# Tuning a minibinder against the thioesterase PaaI

The target was PaaI, an acyl-coenzyme A thioesterase, of which the sequence shown may cover only one domain. Its binding site spanned helices, loops and β-strands, offering a mix of aromatic, aliphatic and charged side chains to a 71-residue minibinder.

Target sequence: MMQHDGFSKWLGIEIIEIKEGYSKIKMKIRAEMVNGFGIIHGGIAFSLADSAFAFACNNRNVLSVALDTSINFIKPIHIGDELTAEAKELHNGKSTGLYHISISNQNNHEVAVFKGLCYRTDKKLIEK

Starting binder: GDEEEIDEMVELVLEAREEYKKRMEEFFKEVAKNGPNVSEKEKEFEDAFAKLQKYQKELQKLLQREARRNQ

Two binder helices lay across the site. In each round, a script mutated the best design so far, the parent sequence, and the variant was compared with it. Nothing was measured: all structures and outcomes here are computer predictions.

## Round 1: position 21

Glutamate in place of the binder's Lys21 was predicted to diminish binding. From the first helix, lysine had formed a salt bridge with target Asp5. Glutamate still touched target Phe7, but lost the bridge and put a negative charge near target Asp50, probably a poor match for this acidic patch.

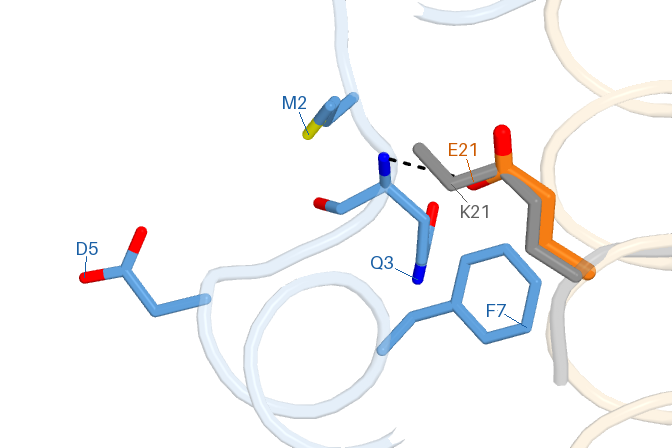
Glutamate at 21 near target Asp5 and Phe7, with the old side chain gray, the new one orange and target residues blue. Throughout, dashed lines are the polar contacts of just the one model drawn; the text goes by what most predictions agree on, which may be fewer bonds.

## Round 2: positions 14 and 32

Phenylalanine in place of Leu14, with isoleucine in place of Ala32, ranked far worse. These first-helix residues had rested against target Val65 and Glu32, respectively. Both replacements added bulk, but the variant could not be placed reliably, so crowding was only a guess.

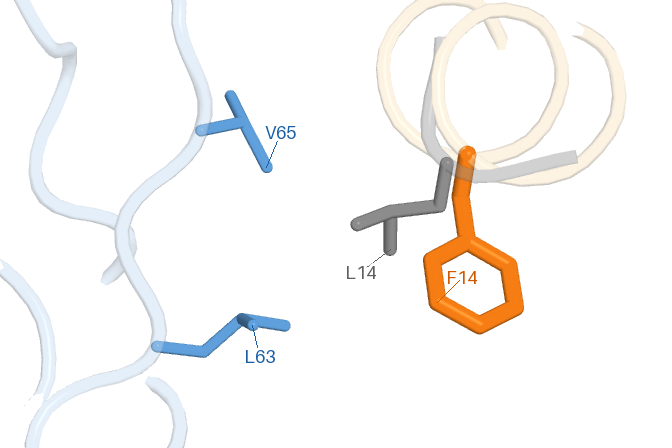
Phenylalanine at 14, overlaid on the parent's pose, near target Leu63 and Val65.

## Round 3: position 31

Tyrosine in place of Val31 was predicted to boost binding. Valine, late in the first helix, had touched only target Glu32. Tyrosine lay against target Met33, Val34 and Asn35 and hydrogen-bonded to Asn35. Its reach and polar tip seemed to suit this loop, although binder Lys29 lost contact with target Trp10. The variant became the parent sequence.

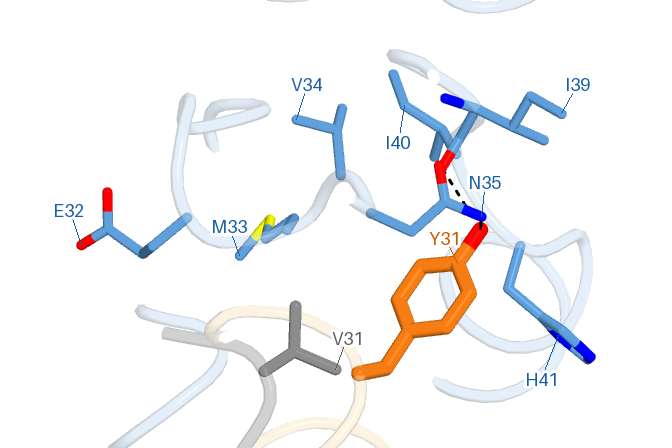
Tyrosine at 31 among target Glu32, Met33, Val34 and Asn35.

## Round 4: positions 21 and 34

With glutamate in place of Lys21 and glycine in place of Asn34, predicted binding was weaker. The salt bridge to target Asp5 again gave way to a like charge near target Asp50. Neither residue at loop position 34 held a steady target contact, so the charge reversal was the likelier cause.

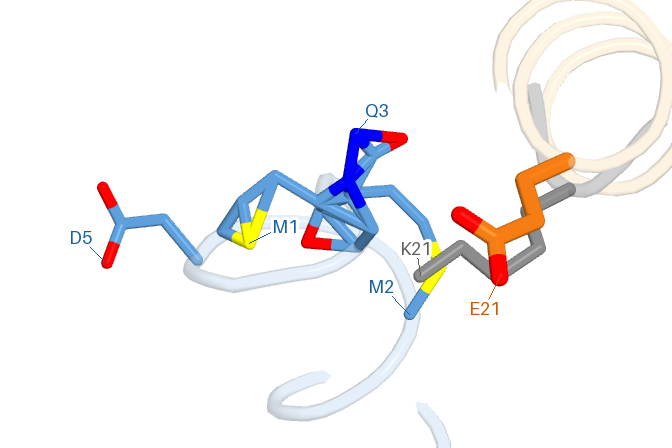
Glutamate at 21 near target Gln3 and Asp5.

## Round 5: positions 49 and 63

The calculation disfavored glutamine in place of Phe49 combined with aspartate in place of Leu63, both on the binder's second helix. Glutamine gave up the packing against target Phe46. Aspartate kept target Tyr119 and hydrogen-bonded to target Ser95, but lost target Leu67. The new bond apparently did not repay the lost hydrophobic contact.

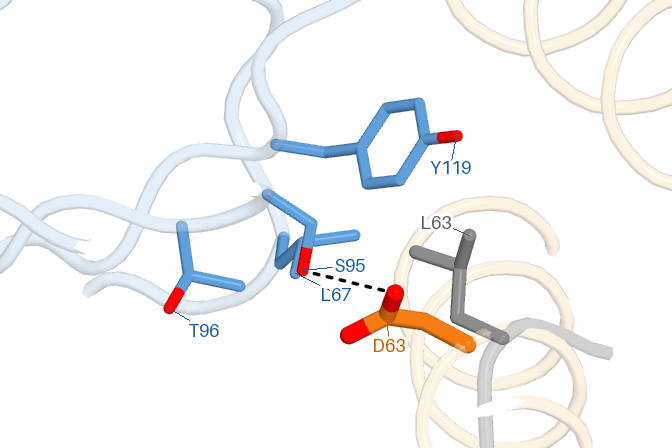
Aspartate at 63 near target Leu67, Ser95 and Tyr119.

## Round 6: positions 28 and 49

Tyrosine in place of Phe28, alongside tryptophan in place of Phe49, ranked worse. First-helix position 28 still nestled among target Phe7, Trp10, His41 and Ile44, and position 49 still met target Phe46. The unchanged contacts did not explain the drop.

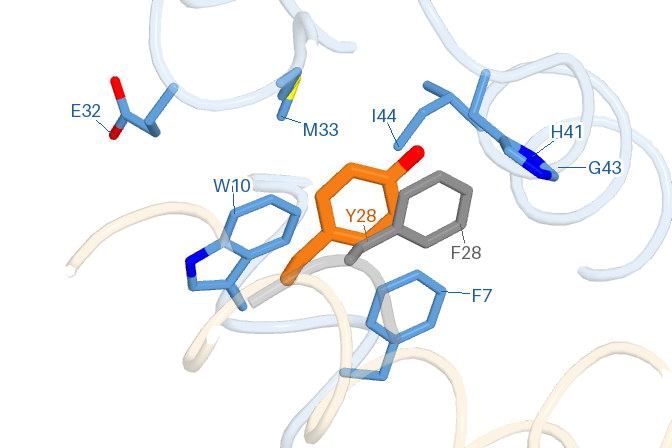
Tyrosine at 28 among target Phe7, Trp10, His41 and Ile44.

## Round 7: positions 13 and 63

Phenylalanine in place of Val13 and tyrosine in place of Leu63 were together strongly disfavored. On the first helix, valine had only grazed target Val65 and Ala66, while the leucine had leaned on target Leu67 and Tyr119. No dependable complex emerged to show which ring, if either, fitted badly.

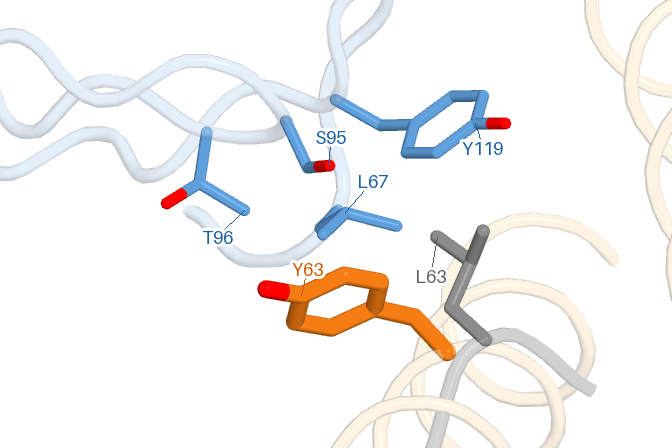
Tyrosine at 63 near target Leu67 and Tyr119.

## Round 8: positions 27 and 28

Predicted binding weakened with methionine in place of Phe27 and tyrosine in place of Phe28. Methionine kept the contact with target His41. Tyrosine hydrogen-bonded to that histidine's backbone and exchanged target Phe7 for Met33. As in round 6, a hydroxyl may have been unwelcome in this largely hydrophobic pocket, though it was never tested alone.

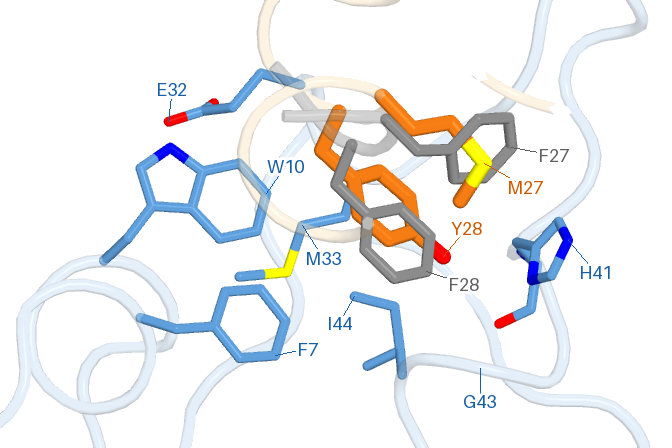
Methionine at 27 and tyrosine at 28 near target Phe7, Trp10, Met33 and His41.

## Round 9: position 13

Proline in place of Val13 ranked worse. The faint contact with target Val65 and Ala66 vanished, and farther along, binder Tyr31 lost target Val34 and binder Ala32 lost target Glu32. Proline cannot donate a backbone hydrogen bond, so it may have distorted the helix.

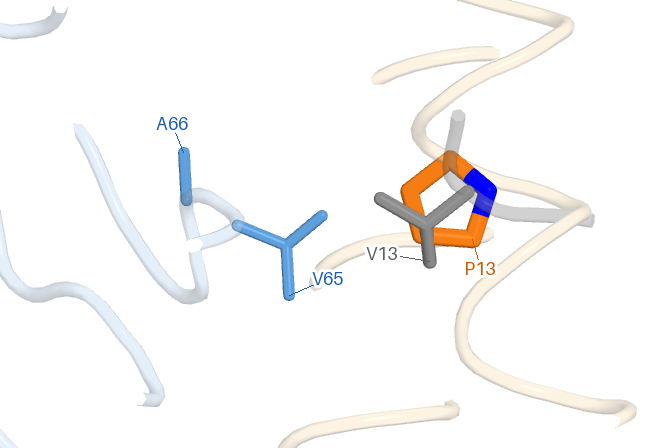
Proline at 13 near target Val65 and Ala66.

## Round 10: positions 28 and 59

Valine in place of Phe28, plus alanine in place of Leu59, was predicted to diminish binding sharply. The phenylalanine had filled the pocket by target Phe7 and Trp10, and the second-helix leucine had covered target Leu67. Shrinking both plausibly removed too much hydrophobic surface, but the binder's placement was too uncertain to tell.

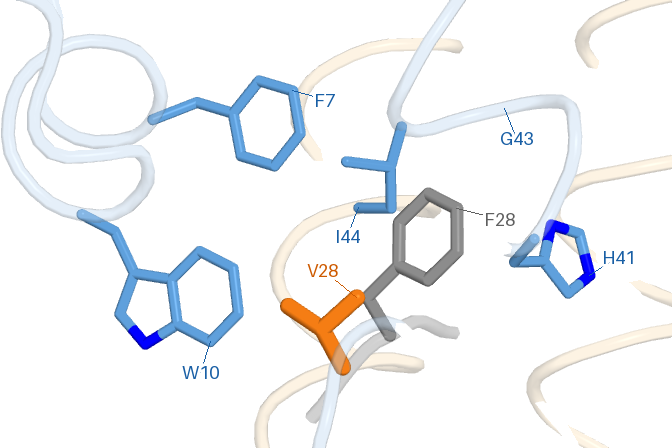
Valine at 28 near target Phe7, Trp10, His41 and Ile44.

## Round 11: positions 10 and 20

A variant with leucine in place of Val10 and phenylalanine in place of Tyr20, both on the first helix, ranked far worse. Leucine kept target Val65 and Thr121 but traded Tyr119 for Lys123, and binder Ile6 also lost Tyr119. Position 20 stayed against target Phe46. The longer leucine may have nudged the helix off the strand, though the missing hydroxyl could also have mattered.

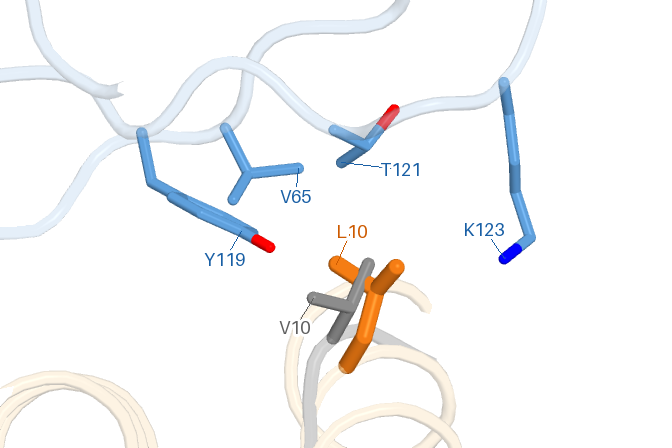
Leucine at 10 near target Val65, Tyr119, Thr121 and Lys123.

## Round 12: positions 24 and 45

Serine in place of Met24 and tyrosine in place of Phe45 made predicted binding much stronger. On the first helix, serine kept target Phe7 but no longer reached target Gly43. On the second, tyrosine met target His41 as phenylalanine had. Binder Lys29 regained target Trp10, while binder Tyr31 lost target Val34. These modest shifts did not explain so large a gain, and neither mutation could be credited alone. Both entered the parent sequence.

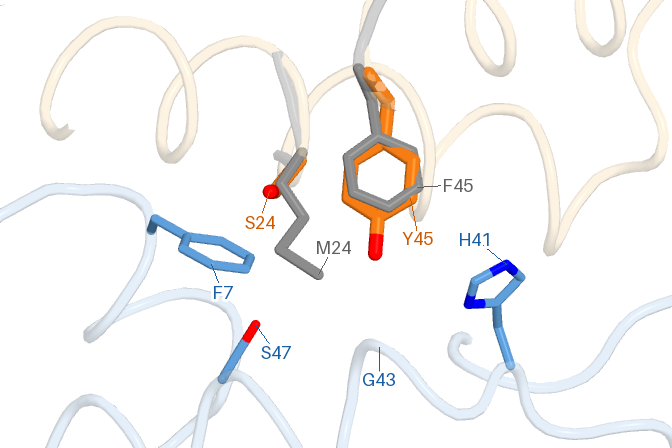
Serine at 24 and tyrosine at 45 near target Phe7, His41 and Gly43.

## Round 13: positions 32 and 63

Leucine in place of Ala32, paired with alanine in place of Leu63, was heavily disfavored. Position 32 kept target Glu32 but swapped Met33 for Trp10, and neighboring binder Tyr31 lost a hydrogen bond to the backbone of target Ile39. Alanine at 63 fell short of target Leu67. Crowding at one end of the site and lost packing at the other could both have contributed.

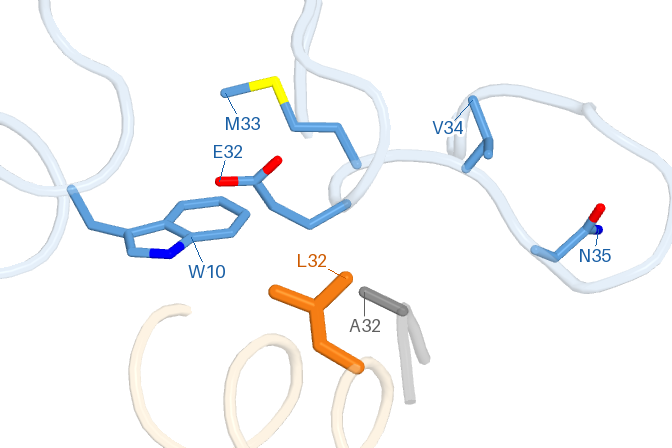
Leucine at 32 near target Trp10, Glu32 and Met33.

## Round 14: positions 6 and 10

With leucine in place of Ile6 and tryptophan in place of Val10, the design ranked far worse. Both original residues had touched target Tyr119, and the valine also target Val65 and Thr121. The prediction settled on no trustworthy arrangement, though round 11 had also hinted at limited room at position 10.

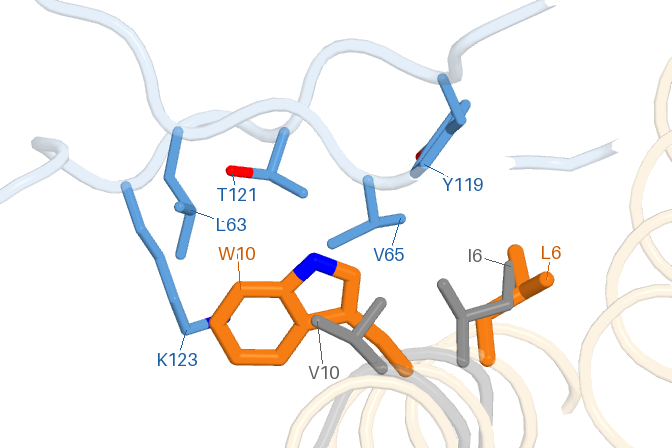
Leucine at 6 and tryptophan at 10 near target Val65, Tyr119 and Thr121.

## Round 15: positions 14 and 56

Predicted binding was far weaker with phenylalanine in place of Leu14 and tryptophan in place of Gln56. The leucine had sat against target Leu63 and Val65, the second-helix glutamine against target Ala66 and Leu67. As in round 2, a design with a ring at 14 could not be positioned with confidence, though again a second mutation clouded the cause.

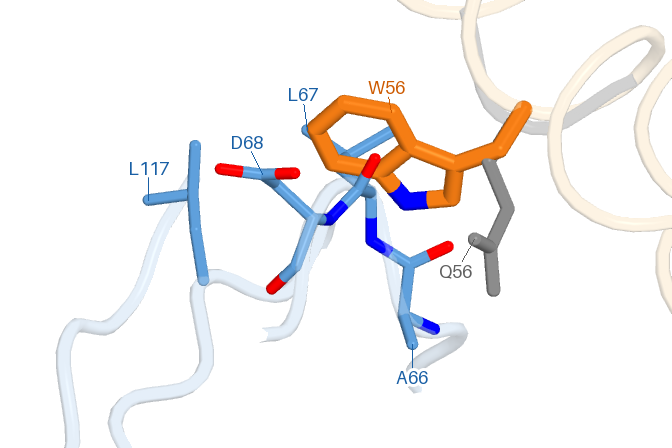
Tryptophan at 56, overlaid on the parent's pose, near target Ala66 and Leu67.

## Round 16: position 6

Tryptophan in place of Ile6 was strongly disfavored. Isoleucine, early in the first helix, had packed against target Tyr119, whereas tryptophan merely brushed it. The broad, rigid ring presumably could not settle where the compact side chain had.

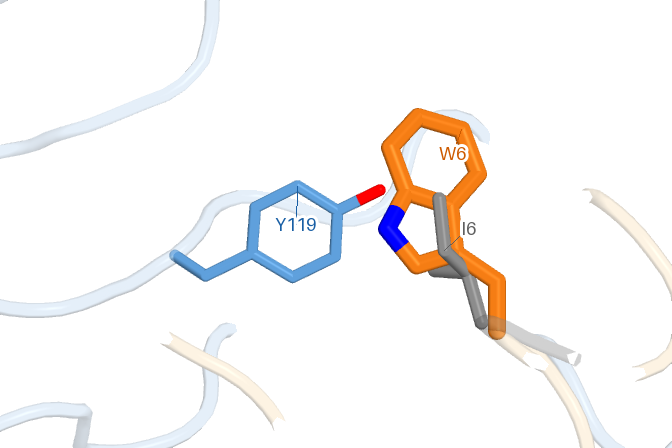
Tryptophan at 6 beside target Tyr119.

## Round 17: positions 27 and 63

Histidine in place of Phe27, with phenylalanine in place of Leu63, ranked worse. Histidine stayed against target His41 and added a hydrogen bond to it. The new phenylalanine kept target Tyr119 but left Leu67 for Ser95 and Thr96. Losing Leu67, as in rounds 5 and 13, may have been the cost.

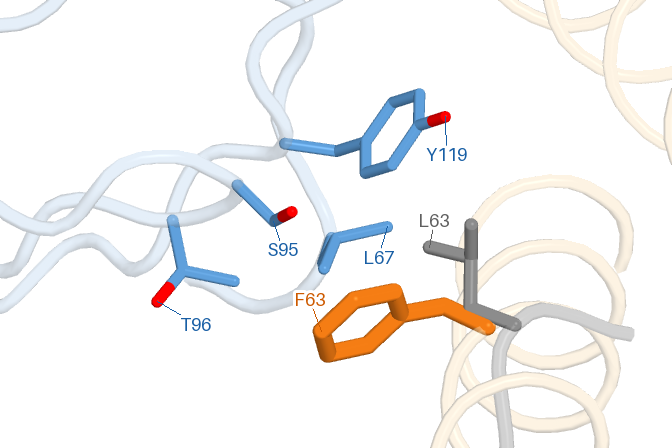
Phenylalanine at 63 near target Leu67, Ser95, Thr96 and Tyr119.

## Round 18: positions 14 and 32

The calculation favored valine in place of Leu14 together with glycine in place of Ala32. Packing at both positions faded to a light touch, on target Val65 for valine and target Glu32, Met33 and Val34 for glycine. Meanwhile, binder Asp7 gained a salt bridge with target Lys123. Less bulk may have let the helix seat better, consistent with rounds 2, 13 and 15. The pair was carried forward.

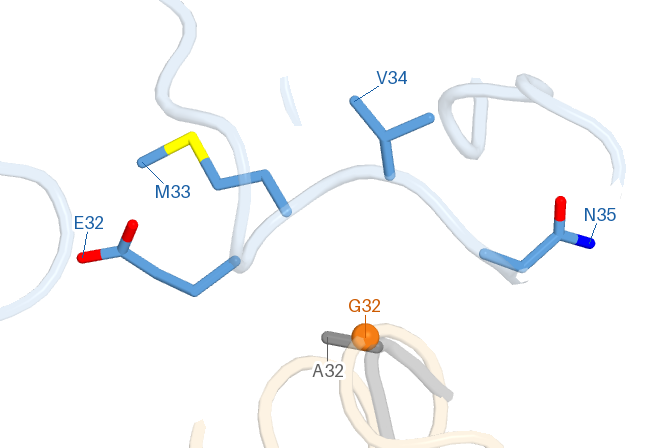
Glycine at 32 near target Glu32, Met33 and Val34.

## Round 19: positions 25 and 57

Leucine in place of Glu25 and arginine in place of Lys57 left predicted binding about the same. On the first helix, leucine kept target Phe7 and Trp10 and added Gly6, but lost a hydrogen bond to the Phe7 backbone. Second-helix position 57 still only skimmed target Leu67, and binder Asp7 lost its salt bridge. Gains and losses may have canceled, and the parent sequence stayed.

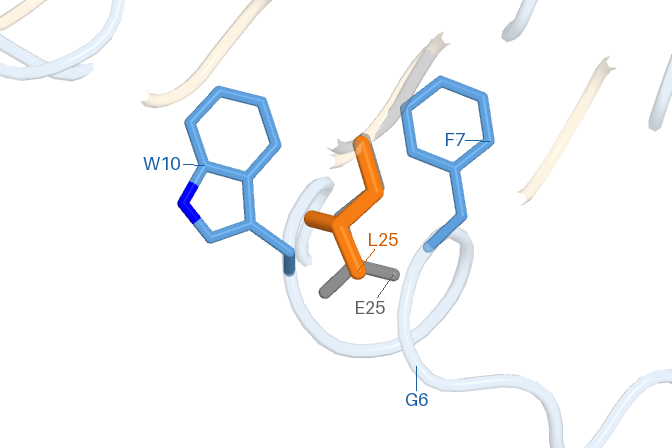
Leucine at 25 near target Gly6, Phe7 and Trp10.

## The resulting design

The best design came from round 18 and carried Val14, Ser24, Tyr31, Gly32 and Tyr45. It ranked far better than the start, with a confidently predicted interface.

Final binder: GDEEEIDEMVELVVEAREEYKKRSEEFFKEYGKNGPNVSEKEKEYEDAFAKLQKYQKELQKLLQREARRNQ

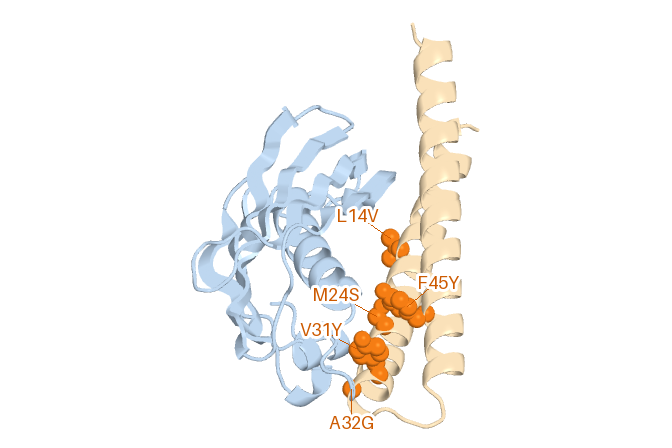
The final complex, with the target pale blue, the binder pale orange and side chains that differ from the start as orange spheres.

## What PaaI wants from a binder

The predictions favored an aromatic core: binder Phe28 among target Phe7, Trp10, His41 and Ile44, binder Phe27 and Tyr45 on target His41, and binder Tyr20 and Phe49 on target Phe46. Tyrosine at 31, packing and hydrogen-bonding along the target's Asn35 loop, was the only gain isolated to one mutation.

Over the target's strands, the calculation preferred modest aliphatic side chains, with binder Ile6 and Val10 on target Tyr119, and binder Leu59 and Leu63 on target Leu67. Complementary charges completed the interface: binder Lys21, Arg17 and Asp7 faced target Asp5, Asp50 and Lys123, respectively. Small residues were favored at 14, 24 and 32, though only as parts of paired mutations.

The clearest things to avoid, by these predictions, were glutamate at 21, proline at 13 and tryptophan at 6. Extra bulk at 10, 14 or 32 and every replacement of binder Phe28 or Leu63 were also disfavored, but always alongside another mutation.